# Designing a minibinder against ribosomal protein uL18

An isoleucine on the face of a helix, bordered by valines and small alanines, marked this binding site on bacterial uL18, a protein of the large ribosomal subunit. Charged side chains lined the rim. All structures and binding effects described here were computed, and none was measured.

Target sequence: MPATSSRQLRHRRLRKKVSGTAERPRLAIHFSGHHITAQVIDDHTGLTLASVHTTEEQFRKEKESRPNVVTSIKVGKLIAERGLAKKIKKIVFDRGGFNYHGKVKALADAARAAGFEF

Starting minibinder, 93 residues: SRRRRIRRALRRARRLLRRLGRRPSDEDVDEVYDIIQEYADAVGVSAEFLLRVFGGIPELAGVRDRRSLRRIARRDPRAIRRVLRDFVELALQ

The predicted pose of the binder on its target:
Amino acid sequence: MPATSSRQLRHRRLRKKVSGTAERPRLAIHFSGHHITAQVIDDHTGLTLASVHTTEEQFRKEKESRPNVVTSIKVGKLIAERGLAKKIKKIVFDRGGFNYHGKVKALADAARAAGFEF
Amino acid sequence: SRRRRIRRALRRARRLLRRLGRRPSDEDVDEVYDIIQEYADAVGVSAEFLLRVFGGIPELAGVRDRRSLRRIARRDPRAIRRVLRDFVELALQ
């Protein structure tokens, strides 16, 4: 693929310092006040290959679907299970600026325990 | 409630962590397993899985019962303290 201007290429690299491919997609996480979202993304195509949102029925049935460690463990387990079902094992973890403690750590550790490599 | 069950497991864990020696007894190791099992039951995952999550070491990947946890404890007694510390730090956050 021919390069665009060097400024545009540098800008793209800075924007993609955590970037996923089809072979090693990006596990992106987001914690809101009420929910957790986890996505496995191929940044090359812009496609989300697998996702978990705590708005899903299984989390709503549980009284404690808030973004805490319990929910983070379940999300991490489930996103890894869904990714593995689509033959995705190697990922790049994108904590989205959140510190690697508490909930973020629990989610990542659960995803790793469930079979994601990173 | 789930929260009350988790708080009870946490109180047990904190008490055990305070008295845990460098070489935990078989009884202490069994108590660690039982605490993790109680939390696992309350949250709807297996104790096996949680032991892989807490403690952060590959040797815990094969733990399926009290006996297998005792084997880990004999080889690496500090793993038991790490599981308890991680649990206490994380379980209610």

At the start, the binder's third helix laid F49 against target K77, A110, A113 and A114, L50 against I73, and V53 against A110. Binder V43, on helix 2, met target V70, while L90, on helix 5, covered target V69 and G102. Each mutant was made from, and compared with, the best design so far, called the parent sequence.

## 1. F49→M/A91→Q

F49→M/A91→Q gave a predicted loss. The pose shifted, and methionine lay against target I73 and A110, giving up the ring's contacts with K77, A113 and A114. Binder position 91 had no steady contact either way, so the missing ring was the likelier cause.

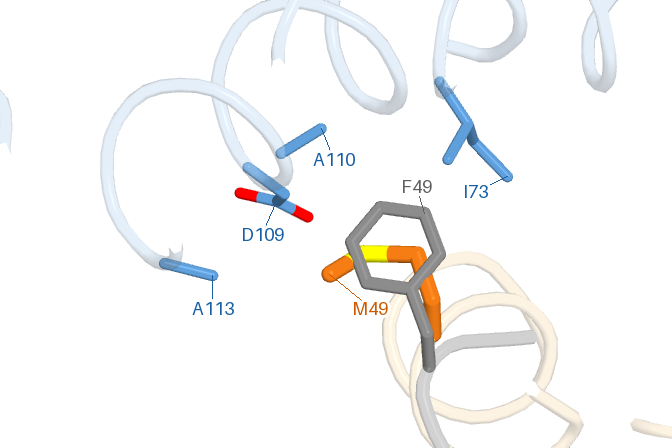
F49→M near target I73, A110 and A113, with the old binder laid onto the new pose (old side chain gray, new orange, target residues blue). These views use one predicted model apiece and draw its polar contacts as dashes; only those that persist from model to model count as bonds in the text.

## 2. V43→I/R52→P

Computed binding went up with V43→I/R52→P, which became the parent sequence. Isoleucine kept valine's contact with target V70 and its backbone hydrogen bond to K74. Proline rested against target A113, replacing arginine's hydrogen bond to that residue's backbone. The larger isoleucine may have fitted better, but neither mutation was tested alone.

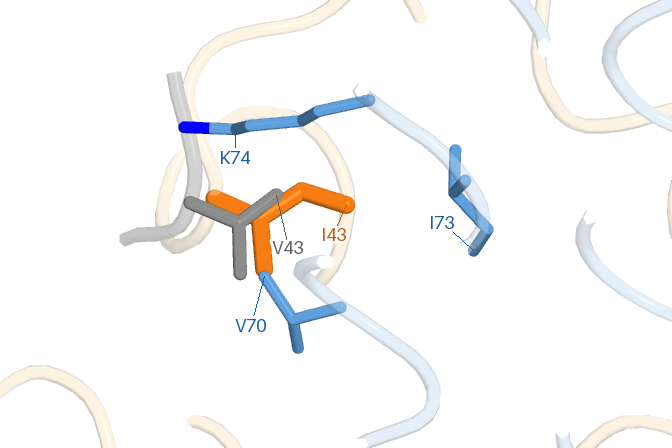
V43→I beside target V70, I73 and K74.

## 3. L50→A/D86→N

L50→A/D86→N was a far poorer predicted binder. Alanine no longer reached target I73, although binder Y39 and I43 now did. On helix 5, neutral asparagine gave up aspartate's salt bridge to target K105. This mutant could not separate the two effects.

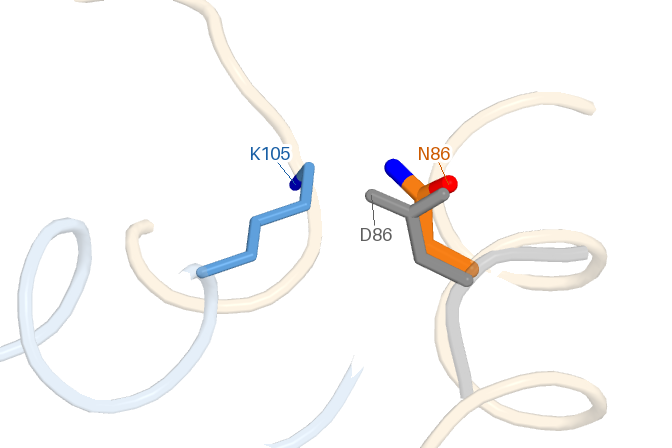
D86→N beside target K105.

## 4. R2→F/F49→L

The modelled interaction got weaker with R2→F/F49→L. On helix 1, phenylalanine lost arginine's salt bridge to target E64 and only grazed E62. Leucine kept the partners of F49, while the bridge from binder D86 to target K105 disappeared. Either the lost charge or the smaller side chain at 49 could have mattered.

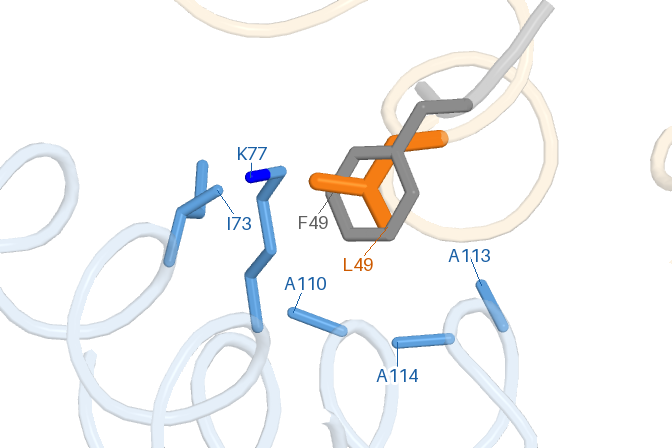
F49→L among target K77, A110, A113 and A114.

## 5. A47→T/P52→R

A47→T/P52→R brought a predicted gain and became the parent sequence. The restored arginine again hydrogen-bonded to the backbone of target A113, whereas binder position 47 had no lasting contact before or after. Removing proline, which lacks a backbone NH, may also have steadied helix 3, though threonine could have contributed.

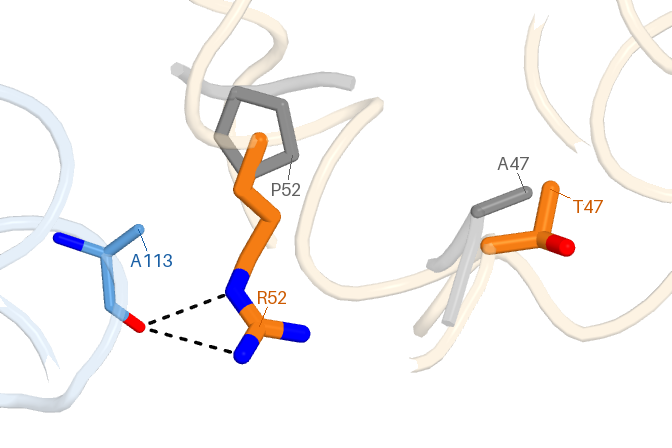
P52→R and A47→T, shown with target A113.

## 6. Y39→V

Y39→V was predicted to be harmful. Tyrosine on helix 2 had leaned on target V70, and valine was apparently too short to do so. Binder L50 also left target I73, and the binder's terminal Q93 lost its backbone hydrogen bond to target V69.

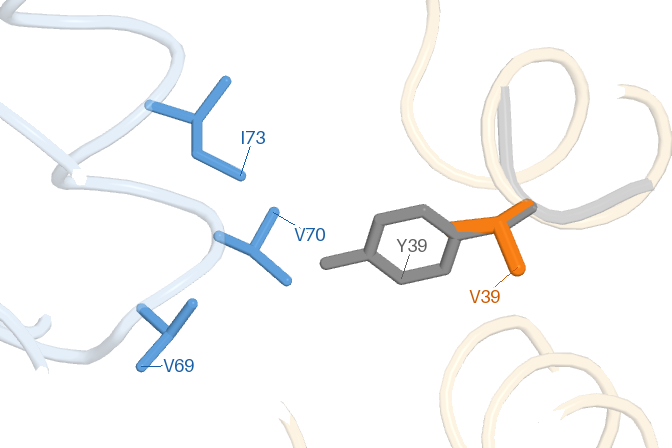
Y39→V near target V69, V70 and I73.

## 7. L90→M

With L90→M, computed binding went down. Methionine settled against target K105 and A106 instead of V69 and G102, and the backbone bond between binder Q93 and target V69 broke. Leucine's branched shape seemed to matter beyond its hydrophobicity.

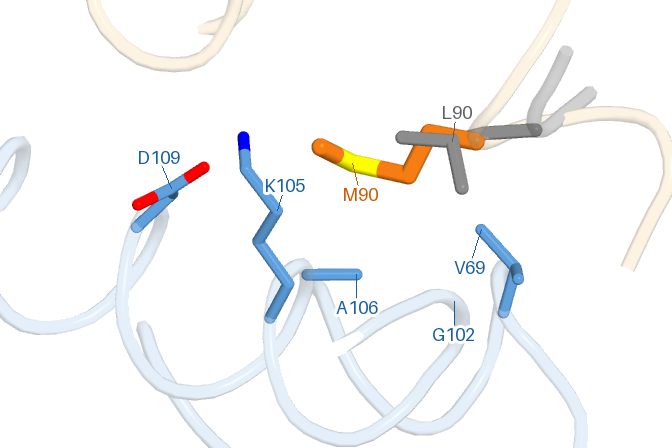
L90→M among target V69, G102, K105 and A106.

## 8. F49→D/V53→K

F49→D/V53→K caused a large predicted loss, and the binder could not be placed reliably. Both original side chains had touched target A110. Burying charges against such a nonpolar surface means stripping away their water, a plausible cost of either mutation.

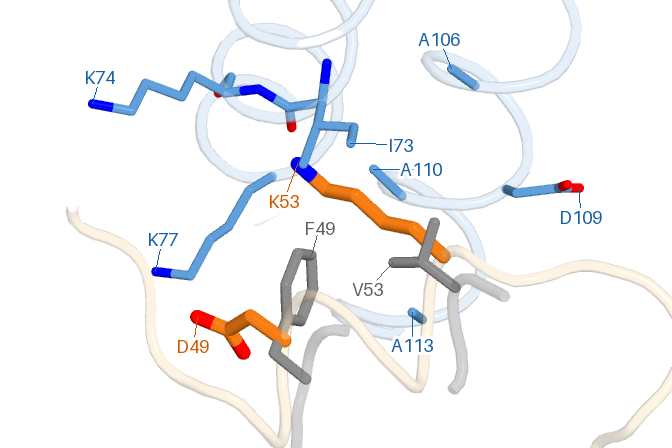
F49→D/V53→K laid onto the earlier pose, near target K77, D109, A110 and A113.

## 9. L50→W

L50→W made the modelled interaction much weaker. Leucine had sat against target I73, but with tryptophan no dependable pose emerged. The bulky indole probably did not fit the space between the helices.

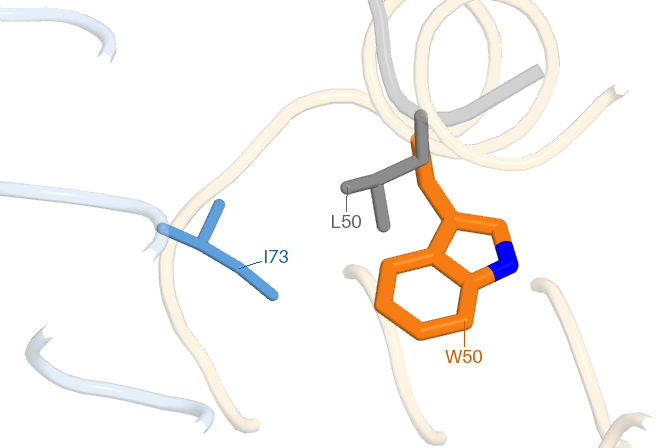
L50→W beside target I73.

## 10. I6→R

I6→R was a poorer predicted binder. Isoleucine on helix 1 had only brushed target V70, whereas arginine pressed against it and formed a salt bridge with E64. However, binder L50 lost target I73, and Q93 lost its backbone bond to target V69. Those losses may have outweighed the local gains.

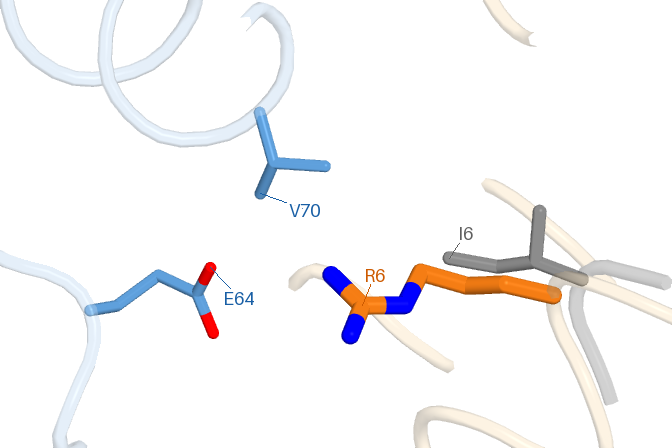
I6→R with target E64 and V70.

## 11. I43→V/L90→E

Computed binding fell steeply with I43→V/L90→E, leaving the pose uncertain. Valine at binder position 43 had been compatible with the starting interface. Suspicion therefore fell on glutamate, which brought a charge to where leucine had covered target V69 and G102.

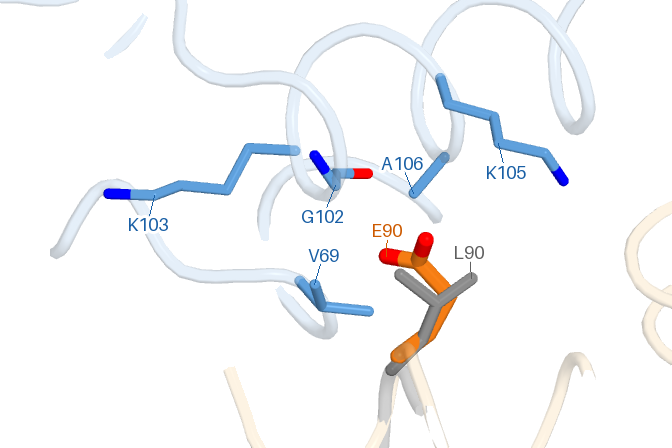
L90→E laid onto the earlier pose, near target V69, G102 and K105.

## 12. F49→D/D86→Q

F49→D/D86→Q was predicted to be very harmful, and no trustworthy complex resulted. The mutations removed both the ring that had covered the target's alanines and the charge that had paired with target K105. Aspartate likely suited the alanine patch poorly, though its effect was not isolated.

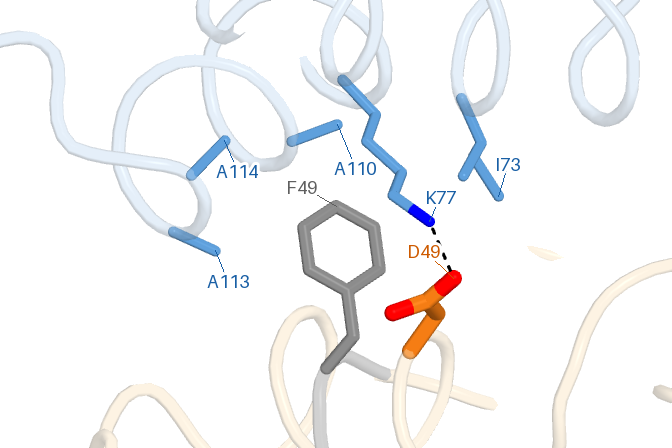
F49→D near target K77, A110, A113 and A114.

## 13. D86→W

D86→W produced a predicted loss. Tryptophan exchanged the salt bridge to target K105 for contact with A106 and a hydrogen bond to D109. Its bulk may have been awkward at this polar edge.

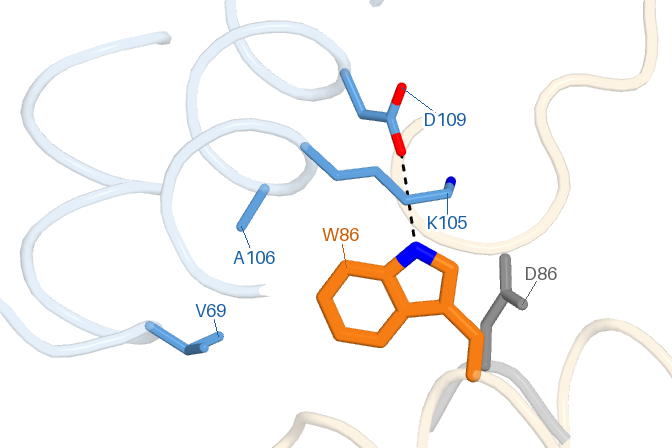
D86→W among target K105, A106 and D109.

## 14. F49→A/Q93→M

The modelled interaction weakened greatly with F49→A/Q93→M, and the binder's placement was unresolved. Q93 had bonded to target V69 through its backbone, which methionine could in principle also do. Trimming the F49 ring to a methyl group was thus the more plausible cause.

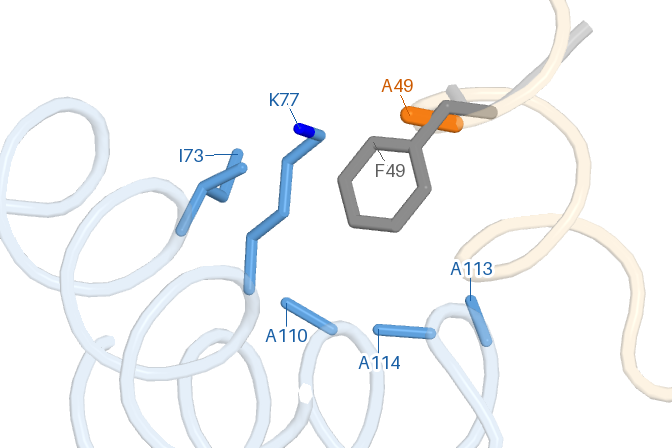
F49→A laid onto the earlier pose, facing target K77, A110, A113 and A114.

## 15. F49→N/L90→F

F49→N/L90→F was a much poorer predicted binder, without a reliable pose. A small polar amide replaced the ring over the target's alanines, and a larger side chain replaced the leucine by target V69 and G102. Either could have disrupted the fit.

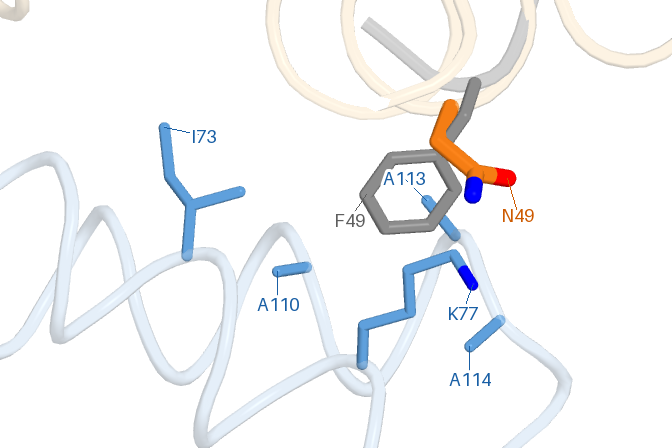
F49→N laid onto the earlier pose, facing target K77, A110, A113 and A114.

## 16. D86→N

D86→N alone was predicted to be helpful and was carried into the parent sequence. Asparagine only skimmed target K105, where aspartate had made a salt bridge, so the contacts did not explain the gain. In hindsight, L50→A probably caused the large loss in mutant 3, although the parent sequence then differed.

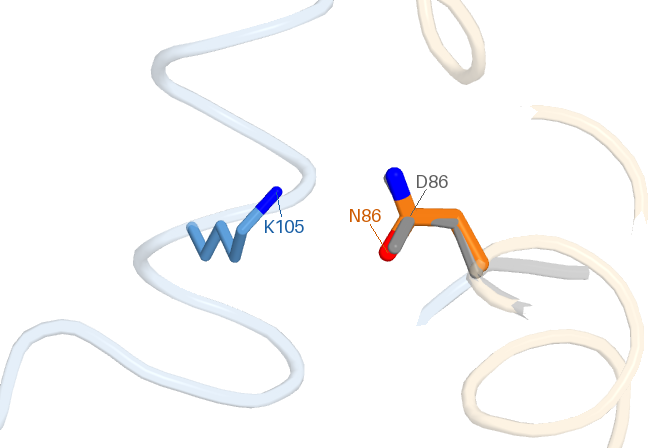
D86→N next to target K105.

## 17. F49→E

F49→E sent computed binding sharply down, and no convincing pose remained. Glutamate might have paired with target K77, but apparently nothing compensated for losing the ring over A110, A113 and A114. Here a mutation at binder position 49 was sufficient by itself.

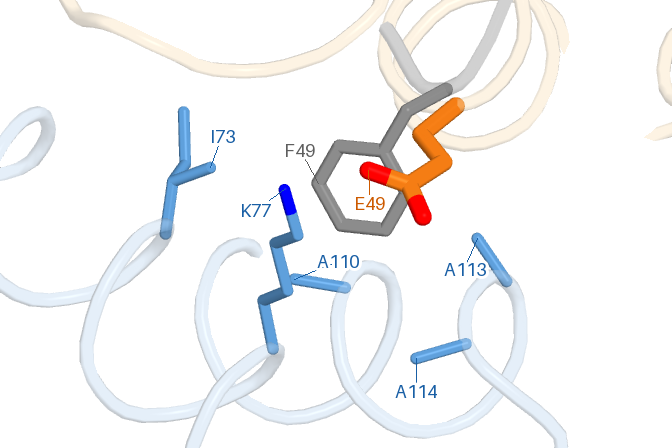
F49→E near target K77, A110, A113 and A114.

## 18. Y39→L

A large predicted loss followed Y39→L. Like valine, leucine failed to hold tyrosine's contact with target V70. Binder Q93 again lost its bond to target V69, this time bonding to the backbone of G102. Both substitutions suggested that position 39 needed tyrosine's reach or flat ring.

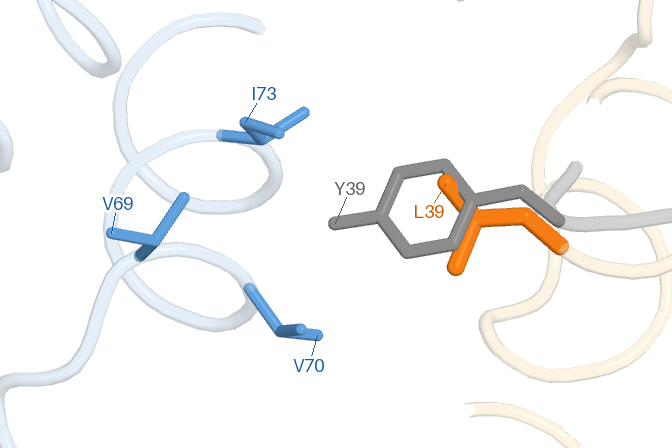
Y39→L near target V69, V70 and I73.

## The final design

Mutant 16 was the best overall and a far better predicted binder than the start. It carried V43→I/A47→T/D86→N, with position 52 back at its original arginine.

Final sequence: SRRRRIRRALRRARRLLRRLGRRPSDEDVDEVYDIIQEYADAIGVSTEFLLRVFGGIPELAGVRDRRSLRRIARRDPRAIRRVLRNFVELALQ

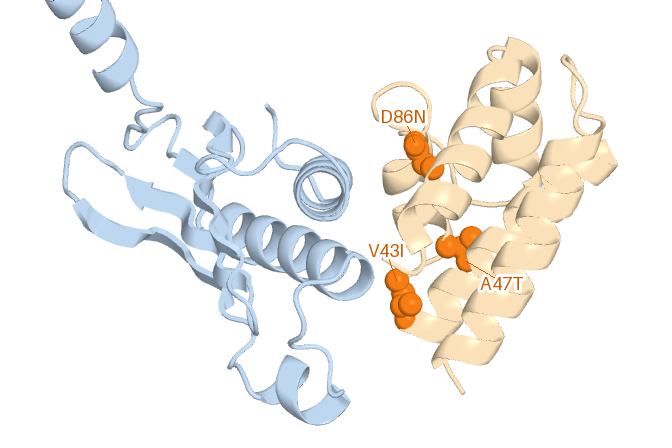
The final complex, with the target pale blue, the binder pale orange and side chains that differ from the start as orange spheres.

## What uL18 wanted from a binder

The predictions favored closely fitted nonpolar side chains: phenylalanine at binder position 49 over target K77 and the alanine patch, leucine at 50 against I73, valine at 53 against A110, and leucine at 90 over V69 and G102. Tyrosine at 39 and isoleucine at 43 shared target V70. Support for V53 and I43 came only from paired mutations.

Around this core, the favored design kept binder R2 paired with target E62 and E64, R52 bonded to the backbone of target A113, and Q93 bonded backbone to backbone with target V69. At binder position 86, small, neutral asparagine did better than aspartate or tryptophan.

The predictions argued against charged or small residues at 49, resizing L50, replacing L90 and shortening Y39. They also warned against adding a salt bridge at the rim at the expense of established contacts.